# Reshaping a minibinder for peptide deformylase

We begin with a 72-residue, three-helix minibinder that lays its second helix across Deinococcus peptide deformylase. Every structure and outcome here is a computational prediction, untested by experiment.

Target: MTRVYPLRYYGDPILRKHCTPIADLQRVQTVPGFGAVSIKDLAENMMETMFDAYGVGLAAPQIGLPIRMFVAAEYHKDGPEGDIPLSAQVKRHIVAINPTLEILDPTLRASHTDGCLSMPGMWSDDVQRPTAIRLTYTDQDGEQKIEEAEGHWARVLQHEFDHLNGRLYIDLLPPSYLQEHRKTIAQLQKRAKAYLKAIESKR

Starting binder: MPSDVEIFIKRFAKNANKLSLDELFQALQYVKYYFKTVDDGDDDDFDSDEYEEAKELFKVLKKYFREYLRNN

This is the structural model for those sequences.
Amino acid sequence: MTRVYPLRYYGDPILRKHCTPIADLQRVQTVPGFGAVSIKDLAENMMETMFDAYGVGLAAPQIGLPIRMFVAAEYHKDGPEGDIPLSAQVKRHIVAINPTLEILDPTLRASHTDGCLSMPGMWSDDVQRPTAIRLTYTDQDGEQKIEEAEGHWARVLQHEFDHLNGRLYIDLLPPSYLQEHRKTIAQLQKRAKAYLKAIESKR
Amino acid sequence: MPSDVEIFIKRFAKNANKLSLDELFQALQYVKYYFKTVDDGDDDDFDSDEYEEAKELFKVLKKYFREYLRNN
């Protein structure tokens, strides 16, 4: 049965952790507050969590797991009319385990709109990143993959890769950006604190 | 003083048809976050009129999201 996990919001220390590699794909993972799941089931649940939140990517720390895994998707218009789920509009997706990322040309940079499922209500058009990258990763079946990406897709993959190193898109912006959004930040921190207390009290 | 969700709704309700794809994703993500906050009982400032306005905005945003994808 596919599951949607609670998201972790800005202020949760998990978002600043340097994630650890997954050494054994056969080992089950335990999402805090939930039962153990296989890597394949975790990937499906991460995809469903991302879809439910209207995300383009989701990294494992955003659901409370400090492991080097993320999912990402591109969408297209091939879907039935009406109120259809985002999962029905997926053009392609990746599941990236233990990824490495290479910048193909550091002189090719562009600004893109960037925001984060862990920081809802905030985004910036001024986030600059390299526009061409190569991602090397293991998929959920244990197969090694190479993805060369440009433009918006390159931005998505870099964003998710940064989560695995405790980096957020706001780290690429001036400190004044956080001050401009201090009310939203305070609300997110309050929610993160409440969630951490809630999972601590359930034993 | 208007709540964060009230400001958000006013900002995007009039301009939903002009949003870029990135802005549509950000708006949809915020509305989903808001619904989750309400469903969990975490919104100390709950306002049923805001909730209904957010539901209408969500429908409008999904409409323009589909139209954007169809045309691009």
């Amino acid at each position: 049965m596919t599951r949607v996990y609670p998201l972790r919001y800005y202020g949760d220390p998990i978002l600043r952790k340097h994630c650890t590699p997954i050494a054994d794909l056969q080992r089950v993972q335990t999402v805090p507050g939930f039962g153990a799941v296989s890597i394949k089931d975790l990937a499906e649940n991460m995809m469903e969590t991302m879809f439910d939140a209207y995300g383009v990517g989701l990294a494992a720390p955003q659901i409370g797991l400090p492991i080097r895994m993320f999912v990402a998707a591109e969408y297209h218009k091939d879907g039935p009319e009406g109120d259809i789920p985002l999962s029905a509009q997926v053009k392609r997706h990746i599941v990236a385990i233990n990824p490495t990322l290479e910048i193909l040309d550091p002189t090719l940079r562009a600004s893109h709109t960037d925001g984060c499922l862990s920081m809802p209500g905030m985004w910036s058009d001024d986030v600059q990143r390299p526009t061409a990258i190569r991602l090397t990763y293991t998929d959920q079946d244990g197969e090694q993959k190479i993805e060369e990406a440009e433009g918006h897709w390159a931005r998505v993959l870099q964003h998710e890769f940064d989560h695995l190193n405790g980096r957020l898109y706001i780290d690429l912006l001036p400190p004044s950006y956080l001050q401009e959004h201090r009310k939203t930040i305070a609300q997110l921190q309050k929610r993160a604190k409440a969630y951490l207390k809630a999972i601590e009290s359930k034993r | 003083m208007p709540s964060d969700v009230e400001i958000f709704i006013k900002r995007f309700a009039k301009n939903a048809n002009k949003l870029s794809l990135d802005e549509l994703f950000q708006a949809l993500q915020y509305v989903k976050y808001y619904f989750k906050t309400v469903d969990d009982g975490d919104d100390d400032d709950f306002d049923s009129d805001e909730y209904e306005e957010a539901k209408e905005l969500f429908k409008v945003l999904k409409k323009y999201f589909r139209e954007y994808l169809r045309n691009n």

The binder's Phe25, Leu28, Gln29, Lys32, Phe58 and Lys62 surround target Tyr54. Binder Tyr30 and Tyr33 meet target Pro120, while binder Phe12 and Gln26 rest on target Trp123. The binder's tail lies beside the target loop containing Lys77. Each mutant is made from, and compared with, the best design so far: the parent.

## K36R, F58I and L69V

In the parent, Lys36 grazes target Arg191, Phe58 leans on target Tyr54, and Leu69 meets target Lys77. The mutant underperforms in silico. Arg36 forms a salt bridge with target Asp52, whose backbone loses its hydrogen bond to binder Lys32. Val69 keeps its partner but Ile58 does not, so thinner packing around the target tyrosine may contribute.

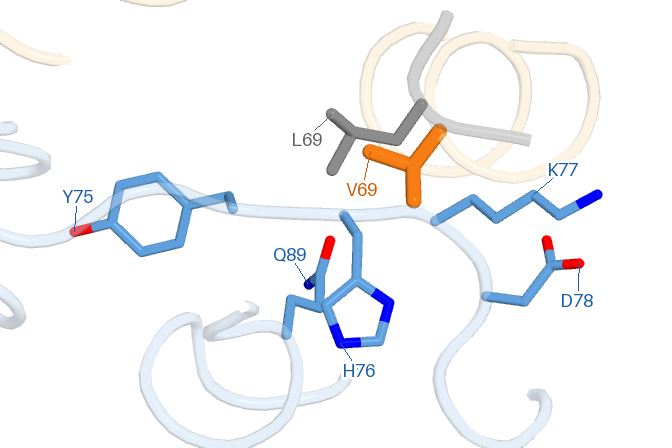
L69V beside target Tyr75 and Lys77, with the old side chain gray, the new one orange and target residues blue. Throughout, dashed lines are the polar contacts of just the one model drawn; the text counts only contacts that most of the models share.

## D4E, Q26R and F65N

Here each helix changes: Asp4 pairs with target Lys183, Gln26 lies against target Trp123, and Phe65 against target Leu86. The modelled interaction gets weaker. Glu4 and Asn65 make only glancing contacts, and Arg26 approaches target Arg155, where like charges probably repel.

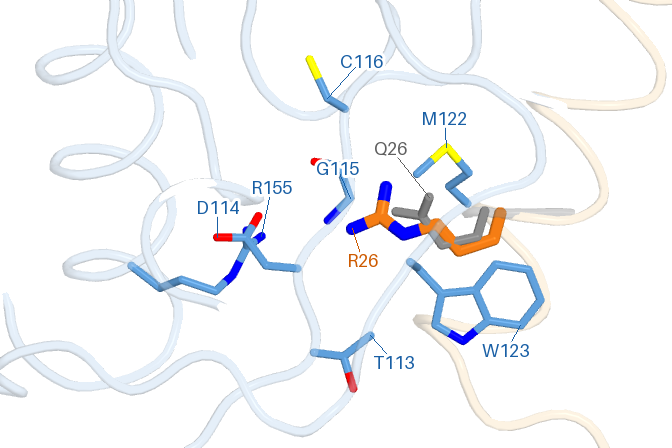
Q26R with target Gly115, Trp123 and Arg155.

## D4K, R11K and L69V

Asp4, the partner of target Lys183, reverses charge. Arg11 brushes target Trp123, and Leu69 contacts target Lys77. Together the mutations are predicted to be damaging. Lys4 hydrogen-bonds to target Thr184, perhaps poor compensation for the lost salt bridge, and binder Glu23 now sits near the similarly charged target Asp125.

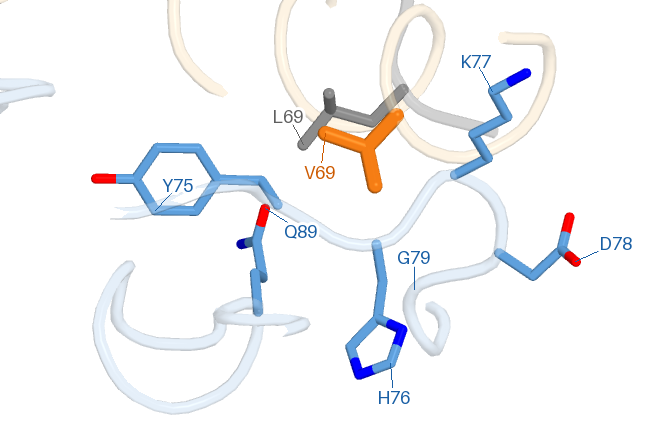
L69V with target His76, Lys77 and Asp78.

## F8Y, R66H and L69I

Phe8, in helix 1, has no lasting partner; Arg66 hydrogen-bonds to the backbone of target Gly82, and Leu69 adjoins target Lys77. In silico, this mutant underperforms. Yet Tyr8 gains hydrogen bonds to target Gly121 and Thr184, while His66 and Ile69 keep the old partners. The contacts do not explain the result.

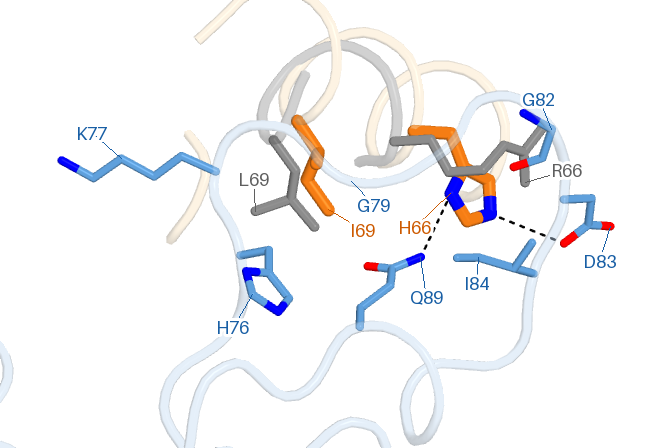
R66H and L69I with target Lys77, Gly82 and Asp83.

## Q26E, Q29L and Y33M

Now consider helix 2. Gln26 touches target Trp123. Gln29 hydrogen-bonds to the backbone of target Tyr54, and Tyr33 nestles among target Tyr9, Pro120, Leu188 and Arg191. The modelled interaction gets much weaker, and the binder cannot be placed reliably. Losing the amide at 29 or the ring at 33 could be responsible.

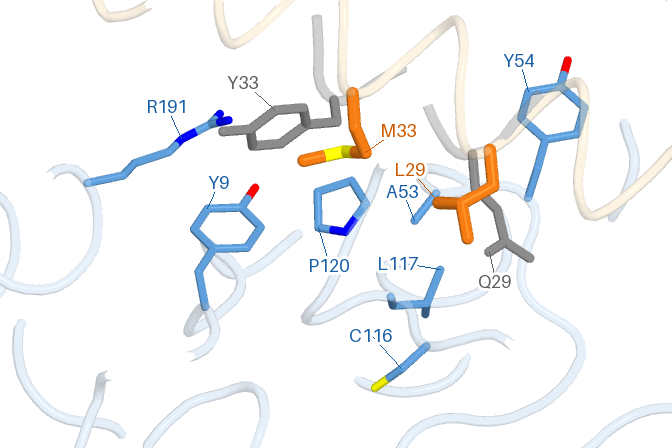
Q29L and Y33M with target Tyr54, Pro120 and Arg191.

## R11F, L28Y and R70Y

Aromatic rings replace Leu28, against target Tyr54, and Arg11 and Arg70, which skim target Trp123 and Lys77 respectively. This is predicted to be severely damaging. No dependable arrangement emerges, so crowding at position 28 is only a guess.

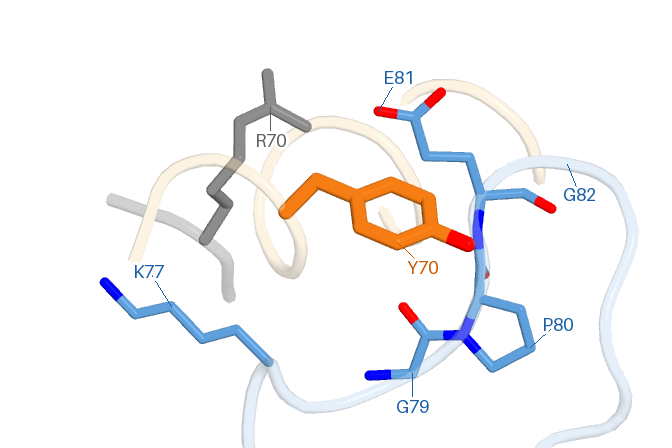
R70Y near target Lys77 and Glu81, with the mutant laid onto the parent's pose.

## L28V, F65N and L69A

These mutations shrink the side chains touching target Tyr54, Leu86 and Lys77, respectively. The mutant underperforms badly in silico. Val28 still reaches its partner, but Asn65 and Ala69 lose theirs, and binder Asp4 loses its salt bridge. Hydrophobic bulk around the end of helix 3 seems to matter.

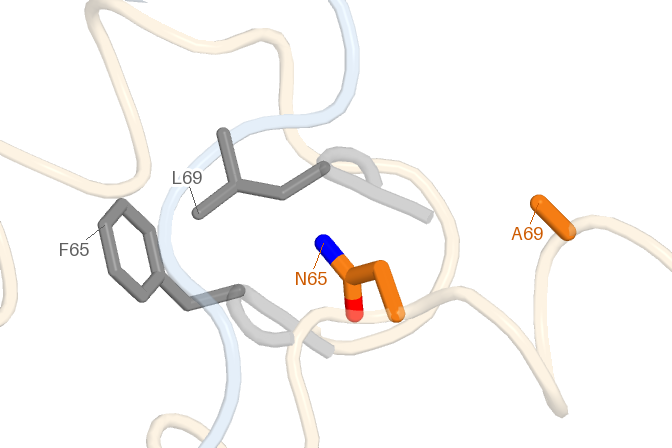
L69A and F65N, with the parent laid onto the mutant's pose.

## E23Q, F25L and Y68N

In helix 2, Glu23 grazes target Trp123, and Phe25 presses against target Tyr54, Val56 and Tyr75. Tyr68 makes no consistent contact. The combination is predicted to be advantageous and becomes the parent. Gln23 hydrogen-bonds to target Asp125, Leu25 makes only light contact, and binder Leu69 reaches target Tyr75. A neutral amide plausibly suits the acidic neighbour better than glutamate, though no mutation is isolated.

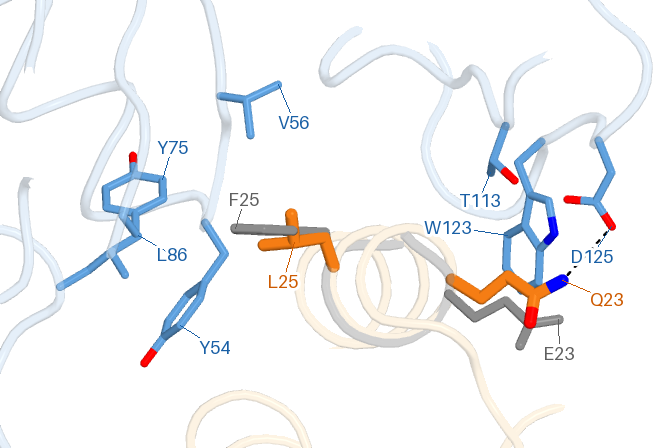
F25L and E23Q with target Tyr54, Val56 and Asp125.

## D22P, L69F and N71Q

In this parent, Asp22 hydrogen-bonds to target His152, Leu69 lies along target Tyr75, His76 and Lys77, and Asn71 brushes that lysine. The modelled interaction weakens sharply. Phe69 and Gln71 reach target Asp78, but Pro22 lacks the hydrogen bond, and binder Lys62 leaves target Tyr54. Those losses may outweigh the gains.

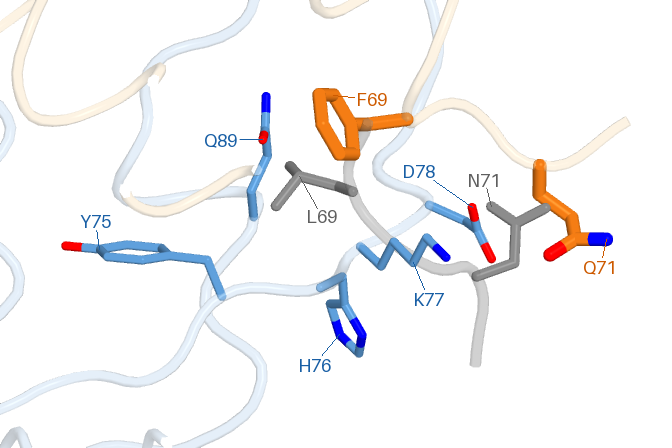
L69F and N71Q with target Lys77 and Asp78.

## F12Y, Q23E and K62E

Phe12 rests on target Trp123, Gln23 bonds to target Asp125, and Lys62 spans target Tyr54 and Asp83. The mutations are predicted to be tolerated, without gain, so the parent stays. Tyr12 keeps its contact, Glu23 faces a like charge, and Glu62 trades a salt bridge for a hydrogen bond to target Tyr54. The effects may be small or may cancel.

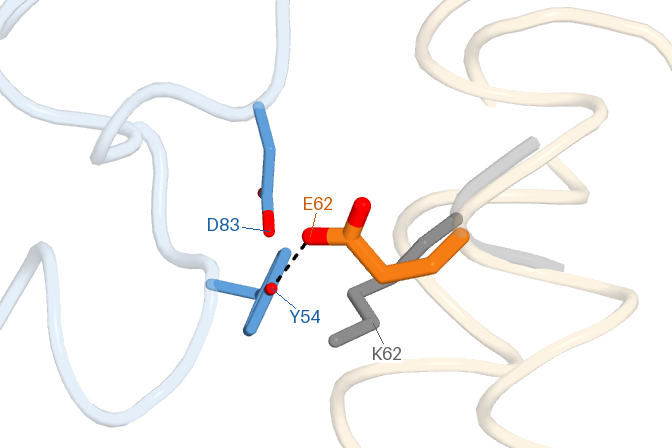
K62E with target Tyr54 and Asp83.

## D4E, Q29R and Y33L

Asp4 now only skims target Gln187, while Gln29 holds the backbone of target Tyr54 and Tyr33 sits against target Pro120 and its neighbours. In silico, the mutant falls far below its parent, with no trustworthy placement. Arginine may be too large for position 29, and leucine may not replace the ring at 33.

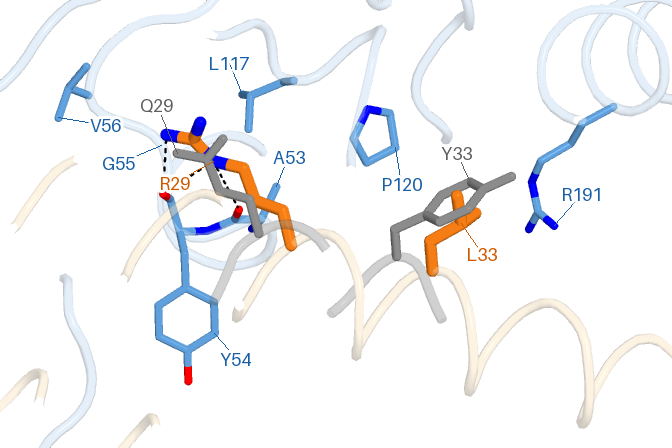
Q29R and Y33L with target Tyr54, Leu117 and Pro120.

## L25S, Y30L and D44L

Leu25 lightly contacts target Tyr54 and Val56, Tyr30 covers target Pro120 and Gly121, and the loop residue Asp44 grazes target Lys190. The predicted damage is large. Ser25 hydrogen-bonds to the backbone of target Tyr54, Leu30 keeps its partners, and Leu44 has none. The contacts offer little explanation, though lost bulk at 25 and 30 could matter.

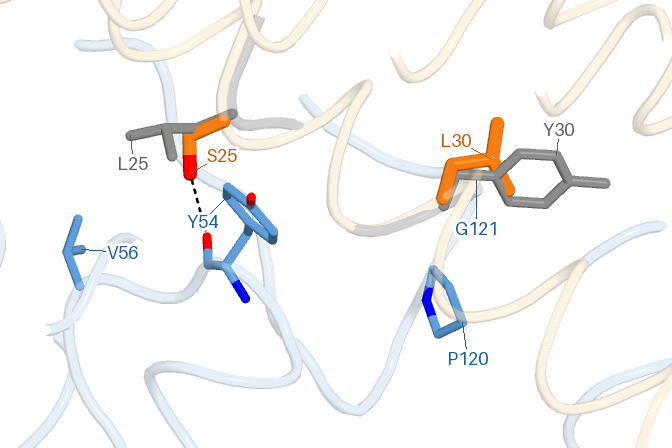
Y30L and L25S with target Tyr54, Pro120 and Gly121.

## Q26F, E56K and N71G

Gln26 meets target Gly115 and Trp123, Glu56 in helix 3 has no regular partner, and Asn71 skims target Lys77. The modelled interaction is essentially unchanged, and the parent remains. Phe26 extends to target Thr113 and Asp114, while Lys56 and Gly71 touch little or nothing. There appears to be room for a ring at 26.

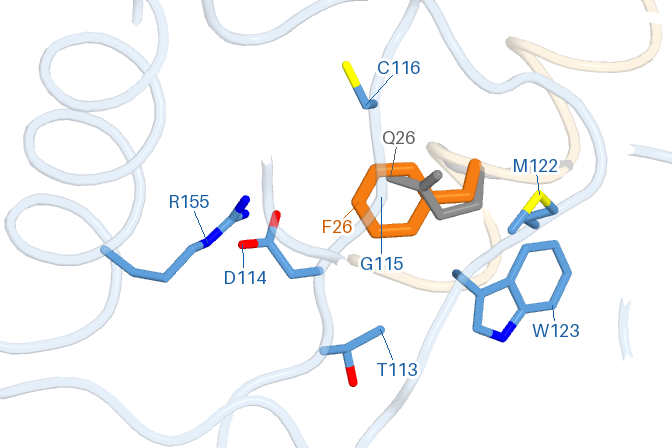
Q26F with target Thr113, Gly115 and Trp123.

## R66W, R70Q and N71G

Arg66, late in helix 3, now hydrogen-bonds to the backbone of target Pro80; Arg70 and Asn71 just reach target Lys77. This mutant outperforms the parent in silico and replaces it. Trp66 lies against target Lys77, Pro80 and Glu81, and Gln70 forms a backbone-to-backbone hydrogen bond with that lysine. The broad indole may steady this loop, although the mutations share the credit.

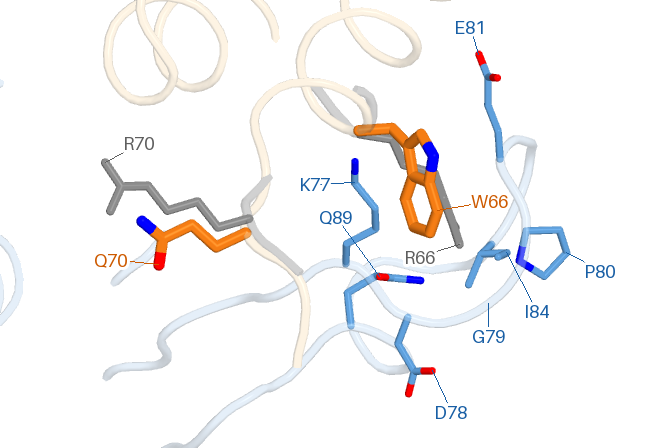
R66W and R70Q with target Lys77, Pro80 and Glu81.

## L28R, Q29N and D42T

Leu28 and Gln29 both engage target Tyr54, while Asp42, in a loop, pairs with target Arg191. The modelled interaction becomes far weaker, leaving the binder's position uncertain. Asparagine may be too short for the backbone hydrogen bond, but the new charge at 28 or the lost salt bridge could also be responsible.

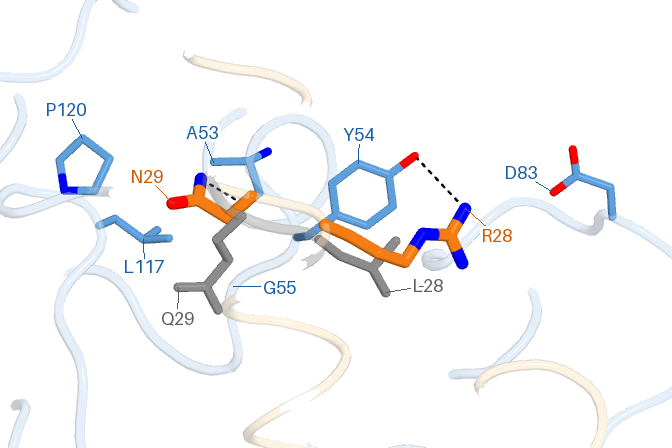
Q29N and L28R with target Tyr54 and Leu117.

## What this target wants from a binder

The best design carries E23Q, F25L, R66W, Y68N, R70Q and N71G. It outperforms the start in silico, with a confidently predicted interface.

Final binder: MPSDVEIFIKRFAKNANKLSLDQLLQALQYVKYYFKTVDDGDDDDFDSDEYEEAKELFKVLKKYFWENLQGN

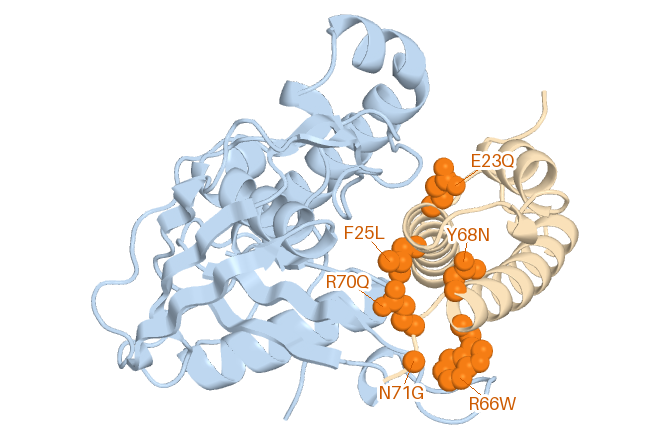
The final complex, with the target pale blue, the binder pale orange and side chains that differ from the start as orange spheres.

Because mutations always come in groups, lessons about single positions are inferences. The predictions favor surrounding target Tyr54 with binder Leu28, Gln29 and Phe58, and covering target Pro120 with binder Tyr30 and Tyr33. Every mutant altering position 28, 29, 30 or 33 fares much worse.

At the edges, they favor binder Asp4 near target Lys183, binder Asp22 near target His152 and Arg155, and an aromatic ring at 12 against target Trp123. Binder Phe65, Trp66 and Leu69 supply hydrophobic bulk along the target stretch from Tyr75 to Leu86. Neutral Gln23 appears to suit target Asp125, though glutamate is tolerated in one combination.

The predictions argue against positive charge at binder positions 4 and 26, against shrinking 65 and 69, and against assuming that an added hydrogen bond makes a better design.